Scientist: The target is a DUF3830 family protein from Eubacteriales, possibly a single domain of it: MAKKFKFEFERGGSLVADACEKEAPGCVRIFEKLCPYTFVVYHCCAAAHELTSDDVPIDEDVPEENLAHFGELGDVTTVSANQSNELVGLGKAGYSTICWTYQLPQQFMGTMYQTNRASVFAKIRENLTLLREIGHRIHIHGEERCTMTCYEENENG

The starting minibinder is: REYDKLQILIFITDDPLNEDIYLLSIDILLGDEDDYDFDNYDIYFYFYYLDKKGKIIKTESRKR

Backbone model:
């Protein structure tokens, strides 16, 4: 059995990501517990080709797990309030964000002199052309609502 | 209004819906030098669709 996150976008299309259960167990648990949840997704102009959720209420410390400074296509990431405060002073206590790398290049938001870091807690591995379509659609036409669900899937075929 | 910080991001990719088209995007971020919150910025987006010869065949723009 393997955990999956599913993201359903209001203008159409859904994407499935493999949870990084071994690499980011704390982040996976936290976001699984939040599901089902609906947030607004917008284009993060400071991080190149990144989609970002609005503030997601998380009433616990989000750990730093499976950290990266540059996104790979399909990465689903999170940055805690403490991480955001350390680098750019933008953390909001009791909230976190979910981000998606929809096209390369992508660099996590930071200052001119250093990159931020983000925890990769899930990876979209299929339908990457649809991920690119959705990301460019949001970049061009603006924000969309997205519903996140979590489920387990039997990988034995 | 007056701004004292300008950031410009320029990307070119293929159009995911049509591989014969390039998408050139230009994001213009206008804000204040000591403000790190991009939600306070005015942001203008310009999109140029180019054929393989580089001719502009469509444009779009929006403001956030």
């Amino acid at each position: 059995m393997a955990k999956k996150f599913k993201f359903e976008f209001e203008r159409g299309g859904s994407l499935v990501a493999d949870a990084c259960e071994k690499e980011a167990p704390g982040c996976v648990r936290i976001f699984e517990k939040l599901c089902p949840y609906t947030f607004v997704v917008y284009h993060c102009c400071a991080a190149a080709h990144e989609l970002t959720s609005d503030d997601v209420p998380i009433d616990e410390d989000v750990p730093e797990e499976n950290l990266a400074h540059f996104g790979e296509l399909g990465d689903v990431t999170t940055v805690s309030a403490n991480q955001s405060n350390e680098l750019v002073g933008l953390g909001k206590a009791g909230y976190s964000t979910i981000c998606w790398t929809y096209q390369l290049p992508q660099q996590f938001m930071g200052t001119m002199y250093q990159t931020n870091r983000a925890s990769v807690f899930a990876k979209i591995r299929e339908n990457l052309t649809l991920l690119r379509e959705i990301g460019h659609r949001i970049h061009i036409h603006g924000e969309e609502r997205c519903t996140m669900t979590c489920y387990e899937e039997n990988e034995n075929g | 209004r007056e701004y004292d910080k300008l950031q410009i991001l320029i990307f070119i990719t293929d159009d995911p819906l049509n591989e014969d088209i390039y998408l050139l995007s230009i994001d213009i971020l206008l804000g204040d030098e000591d403000d790190y919150d991009f939600d306070n910025y005015d942001i203008y987006f310009y999109f140029y669709y180019l054929d393989k010869k580089g001719k502009i065949i469509k444009t779009e723009s929006r403001k956030r």

How does it sit?

Colleague: It lays four strands and their loops against the target. The binder's Leu9, Leu29, Ile43 and Phe45 gather around target Cys45, while Phe11 meets target Ala48 and His49. Along a target helix, binder Asp14 forms a salt bridge with Arg132, and Phe47 rests against His139 and Ile140. All structures and binding effects here are computed predictions, not measurements.

Scientist: The first step is binder Phe45 to Met. The ring touches target Cys45 and His139. What is the expected effect?

Colleague: It is expected to enhance binding, so this becomes the current lead. Met45 keeps Cys45 but loses His139 in this model. The binder's Asp27, Leu29 and Tyr36 gain contact with target Cys45, Ala46 and Val88, respectively. A flexible side chain may let its neighbours settle closer.

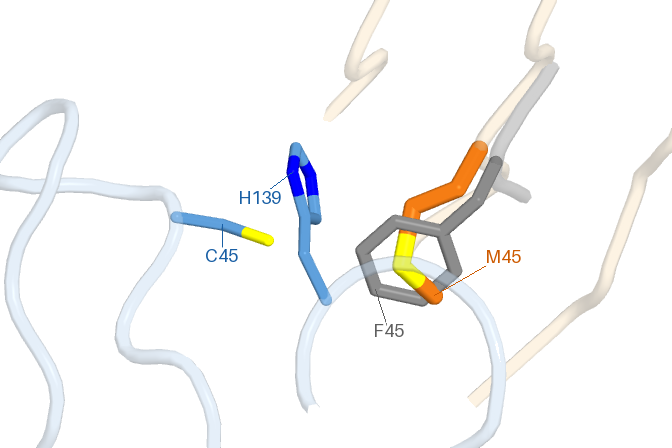
Binder Phe45 to Met beside target Cys45 and His139, with the old side chain gray, the new one orange and target residues blue. Only one of the repeated predictions is pictured each time, with dashes for its possible hydrogen bonds; only those that persist from model to model count as bonds in the text.

Scientist: Next come binder Gln7 to Lys and Pro16 to Ala. Gln7 grazes target Ala46, and Pro16 lies against Arg132, Glu133 and His136. What is the consequence?

Colleague: Predicted binding is essentially unaltered, and the current lead stays. Lys7 hydrogen-bonds to the Ala46 backbone, and Ala16 keeps proline's partners. Both edits may be neutral, or they may cancel.

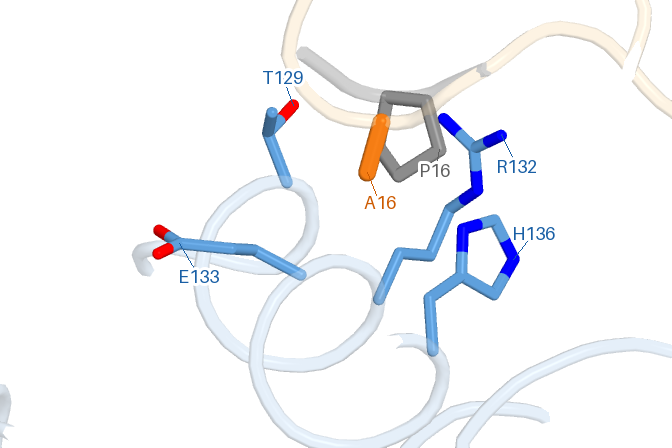
Binder Pro16 to Ala near target Thr129, Arg132, Glu133 and His136.

Scientist: How does binder Phe47 to Tyr, on the third strand against target His139 and Ile140, affect complex formation?

Colleague: It is predicted to be strongly disfavoured, and no reliable placement of the binder emerges. Tyrosine only adds a hydroxyl, so the site may lack room or a polar partner for it.

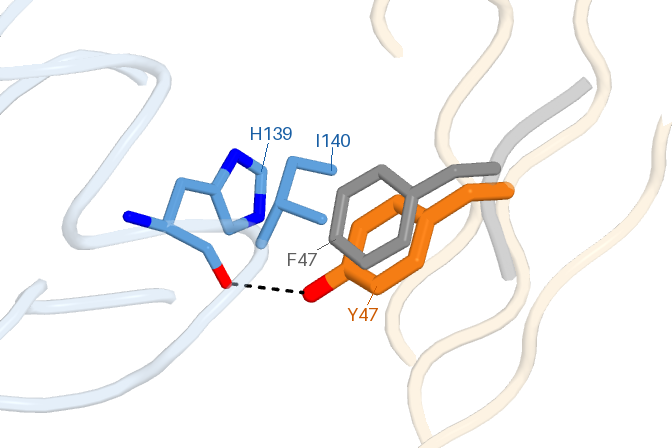
Binder Phe47 to Tyr with target His139 and Ile140.

Scientist: Binder Leu23 touches target His136 and Ile140, and binder Phe38, in a loop, touches Ala46. Would Leu23 to Glu with Phe38 to His bind any differently?

Colleague: Yes, far more weakly, by prediction. Glu23 hydrogen-bonds to His136 but leaves Ile140, and His38 only skims target Cys44, Ala46 and Met109. Both edits make a hydrophobic contact polar, and either could be responsible.

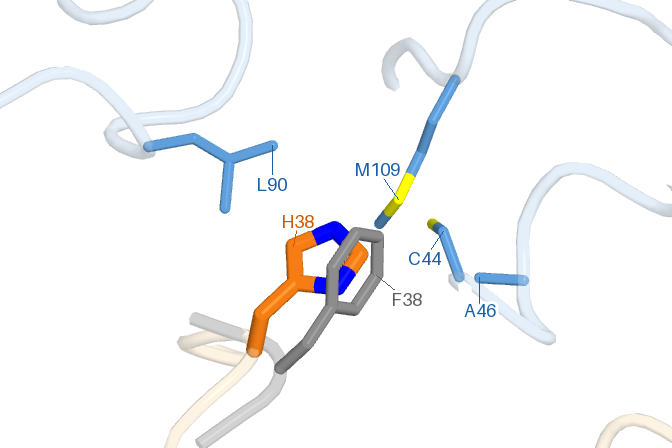
Binder Phe38 to His near target Cys44, Ala46, Leu90 and Met109.

Scientist: Binder Asp27 touches target Cys45 and hydrogen-bonds to His139, while binder Tyr36 meets Val88. What should we expect from Asp27 to Thr with Tyr36 to Trp?

Colleague: Binding is expected to diminish sharply, and the modelled arrangement becomes uncertain. Threonine removes the carboxylate facing His139 and tryptophan adds bulk to a loop, but their effects can't be separated.

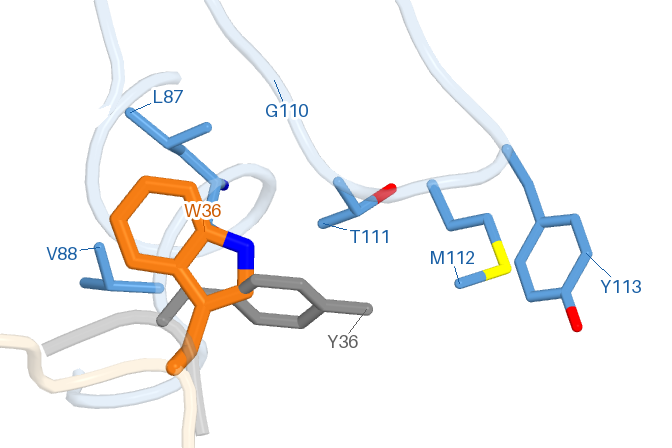
Binder Tyr36 to Trp near target Val88, Thr111, Met112 and Tyr113.

Scientist: What follows from binder Glu33 to Asp, at a loop position touching target Met112?

Colleague: Binding is computed to be about the same, so the edit isn't kept. The shorter Asp33 has no lasting contact with the target, suggesting that the touch on Met112 contributes little.

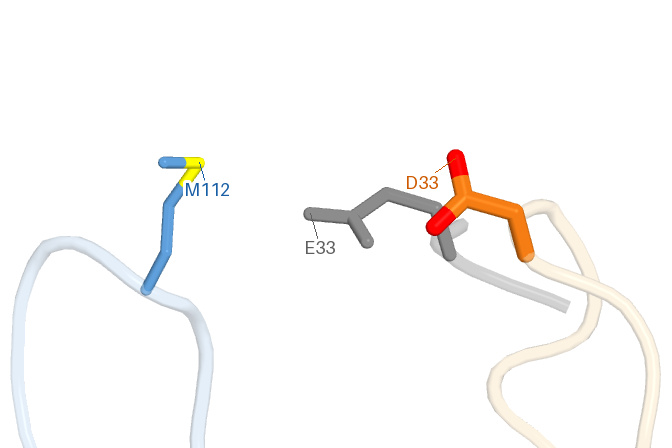
Binder Glu33 to Asp beside target Met112.

Scientist: Take binder Leu17 to Glu with Ile43 to Met. The old residues touch target Glu133 and Cys45, respectively. What happens to the complex?

Colleague: Its formation is predicted to be disfavoured. Both partners are retained, so the contacts don't explain it. Repulsion between Glu17 and Glu133 is plausible, as is a poorer fit without isoleucine's branched shape.

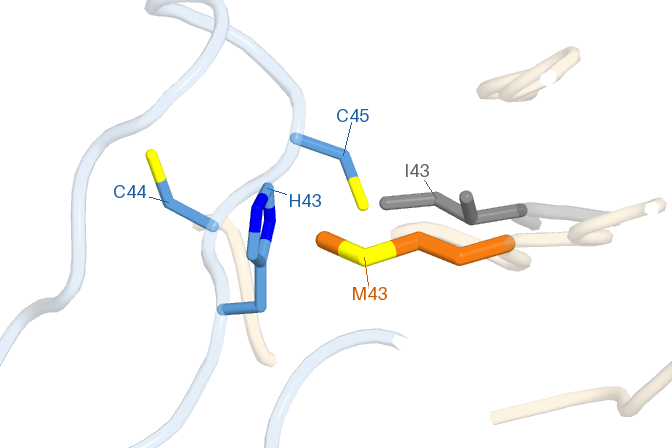
Binder Ile43 to Met near target His43, Cys44 and Cys45.

Scientist: Binder Arg62, on the fourth strand, hydrogen-bonds to the backbone of target Ile138, His139 and Ile140 and rests against His141. Would Arg62 to Gln make a difference?

Colleague: Yes, predicted binding is weaker. Gln62 keeps only the bond to Ile140, and binder Ile43 loses target Cys45. Arginine's reach and positive charge probably suit the backbone carbonyls exposed at this end of the helix.

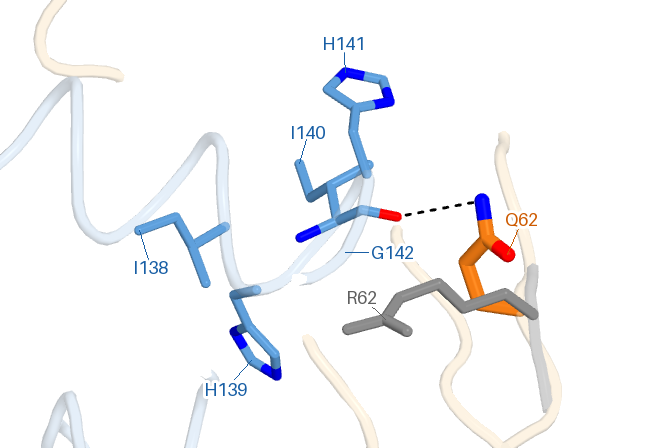
Binder Arg62 to Gln along target Ile138, His139, Ile140, His141 and Gly142.

Scientist: What is expected of binder Leu17 to Thr, beside target Glu133, with Phe47 to Leu, beside His139 and Ile140?

Colleague: They are expected to diminish binding greatly. Thr17 still touches Glu133. Leu47 keeps Ile140 but loses His139, and although binder Met45 picks up His139 and Glu60 picks up Ile140, that evidently doesn't compensate. Losing the ring is a plausible cause, but Thr17 may share the blame.

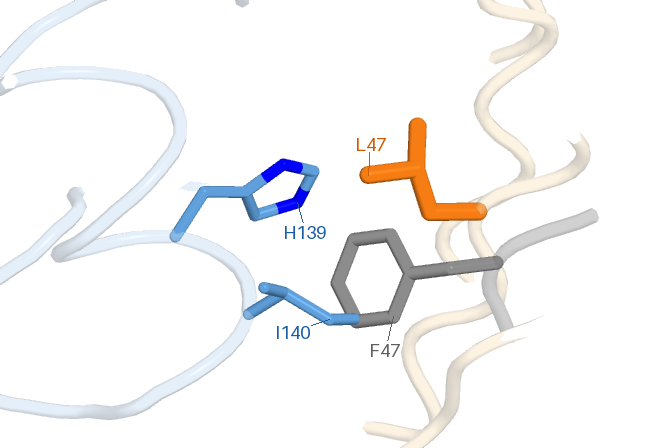
Binder Phe47 to Leu with target His139 and Ile140.

Scientist: Binder Thr13, on the first strand, touches target Gln103. What is the consequence of Thr13 to Leu together with Leu17 to His, next to target Glu133?

Colleague: Predicted binding is much reduced. His17 stays by Glu133, but Leu13 contacts His136 instead of Gln103. Binder Asp14 and Pro16 lose their salt bridge and packing with target Arg132, and binder Phe11 leaves Pro105. Either edit may be displacing this stretch of the binder.

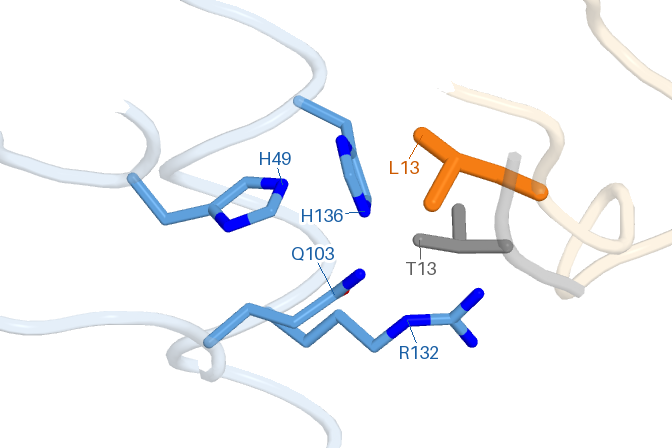
Binder Thr13 to Leu among target His49, Gln103, Arg132 and His136.

Scientist: Now binder Gln7 to Lys is paired with Ser25 to Tyr. Gln7 brushes target Ala46, and Ser25, on the second strand, hardly reaches His139. How does the complex fare?

Colleague: Its formation is predicted to be favoured, and both edits enter the current lead. Lys7 again bonds to the Ala46 backbone. Tyr25 nestles against target His49, His136 and His139 and hydrogen-bonds to His49 and Gln103, while binder Asp39 gains target Tyr42. Tyrosine seems to fill a space serine leaves empty, with polar partners for its hydroxyl. It is the likelier contributor, given the earlier neutral pair containing Lys7, but neither edit appears alone.

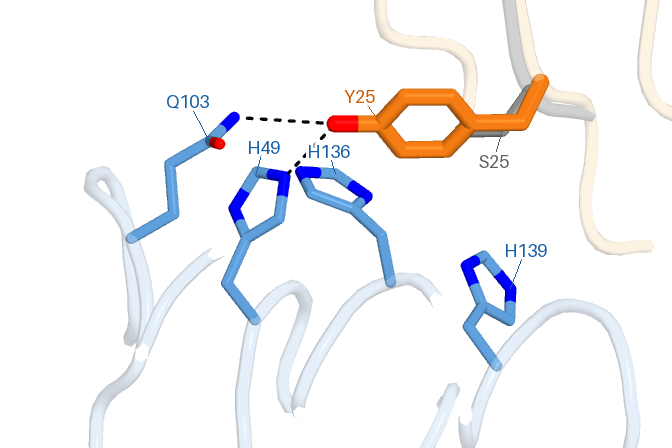
Binder Ser25 to Tyr among target His49, Gln103, His136 and His139.

Scientist: Binder Phe38 now touches target Ala46, Met109, Thr111 and Met112, and Asp27 still meets Cys45 and His139. Would Asp27 to Glu with Phe38 to Trp bind differently?

Colleague: Yes, much more weakly in the prediction, with no trustworthy docked structure. Both edits keep the general chemistry while adding size, so crowding at either site is possible.

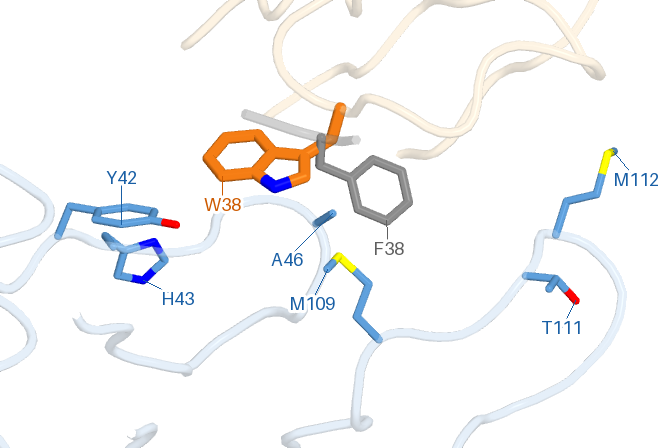
Binder Phe38 to Trp near target Tyr42, Ala46, Met109, Thr111 and Met112.

Scientist: What is the expected effect of binder Phe47 to Ile alone, against target His139 and Ile140?

Colleague: Binding is expected to fall steeply, and the binder's position is unresolved. Hydrophobicity alone seems insufficient. Together with the tyrosine and leucine variants, this suggests a site suited to a flat ring with no polar tip.

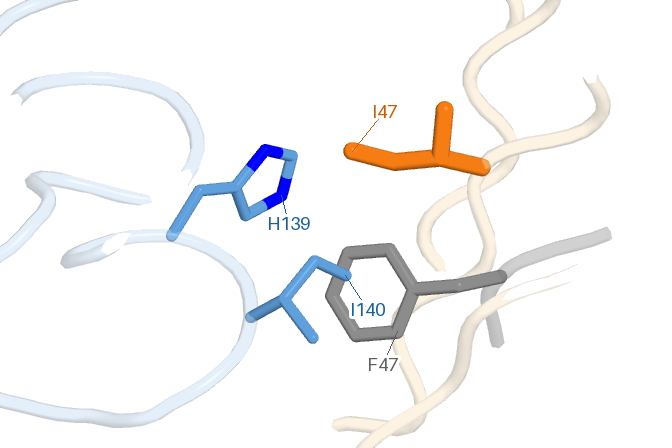
Binder Phe47 to Ile with target His139 and Ile140.

Scientist: What about binder Tyr25 to Val with Phe38 to Leu? The first ring sits among the target's histidines and Gln103, the second against Ala46, Met109, Thr111 and Met112.

Colleague: Modelled binding is greatly reduced. Val25 keeps only His139 and cannot make tyrosine's hydrogen bonds, while Leu38 loses Thr111 and Met112. Binder Leu23 also leaves target His136, and Asp39 leaves Tyr42. The smaller side chains probably underfill their sites, though each one's share is unknown.

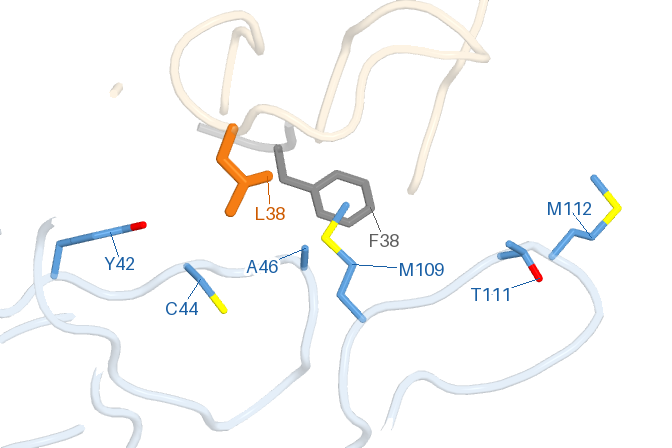
Binder Phe38 to Leu near target Ala46, Met109, Thr111 and Met112.

Scientist: And binder Phe38 to Tyr alone, against those same loop residues?

Colleague: It is predicted to leave complex formation about unaffected, so the current lead stands. Tyr38 retains phenylalanine's contacts and hydrogen-bonds to the backbone of target Met112, and binder Asp37 gains target Leu90. The new bond may merely repay the cost of taking the hydroxyl out of water.

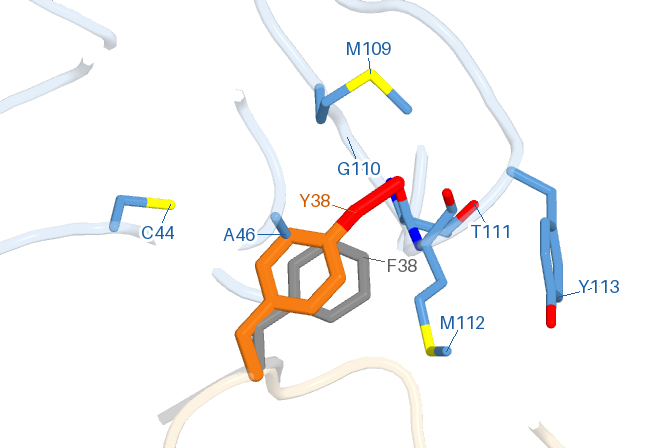
Binder Phe38 to Tyr near target Ala46, Met109, Thr111 and Met112.

Scientist: Binder Glu60, on the fourth strand, makes only glancing contact with target Ile140 and His141. Would Glu60 to Ala change anything?

Colleague: Yes, binding is predicted to be far weaker, with no dependable model of the complex. Such faint contacts don't explain that. Glu60 might help position nearby binder Arg62, but that is conjecture.

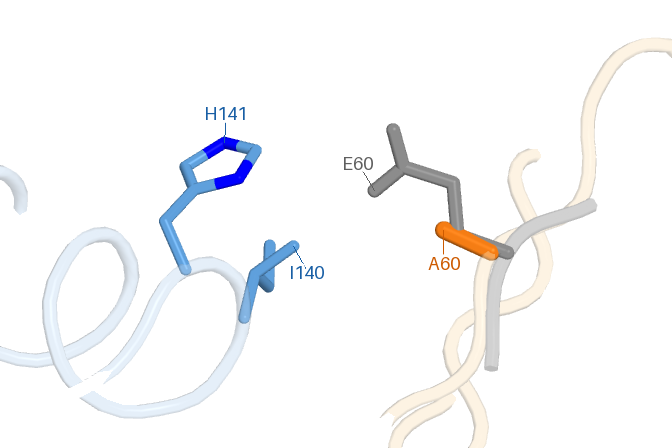
Binder Glu60 to Ala near target Ile140 and His141, with the variant laid onto the earlier design's pose.

Scientist: Which design is best overall?

Colleague: The one carrying Phe45 to Met, Gln7 to Lys and Ser25 to Tyr. It is predicted to bind far better than the start, with a confidently modelled interface. Its sequence is: REYDKLKILIFITDDPLNEDIYLLYIDILLGDEDDYDFDNYDIYMYFYYLDKKGKIIKTESRKR

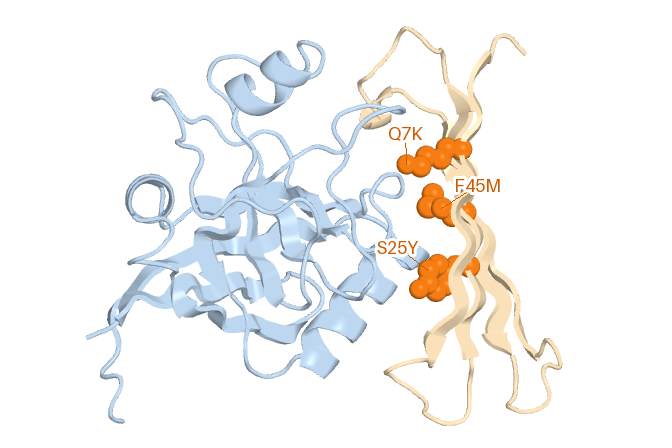
The final complex, with the target pale blue, the binder pale orange and the side chains that differ from the start as orange spheres.

Scientist: So what does this target want from a binder?

Colleague: The predictions favour flexible Met45 against target Cys45, and in the final model His139 too. They favour Phe47 against His139 and Ile140, and Arg62 reaching the backbone at that helix's end. Glu60 is worth keeping, though its role is unclear.

With less certainty, because the evidence comes from paired edits, they favour Tyr25 among the target's histidines, Asp27 bonded to His139, and Thr13, Leu17, Leu23 and Ile43 left in place, with Asp14's salt bridge to target Arg132 intact. Lys7 is compatible, and binder position 38 accepts Phe or Tyr against the target's Met109 to Met112 loop.

They argue against shrinking the interface rings, adding a hydroxyl at binder position 47, or resizing Asp27. A new hydrogen bond is no guarantee of a predicted gain; it seems most useful when the side chain also fills the space.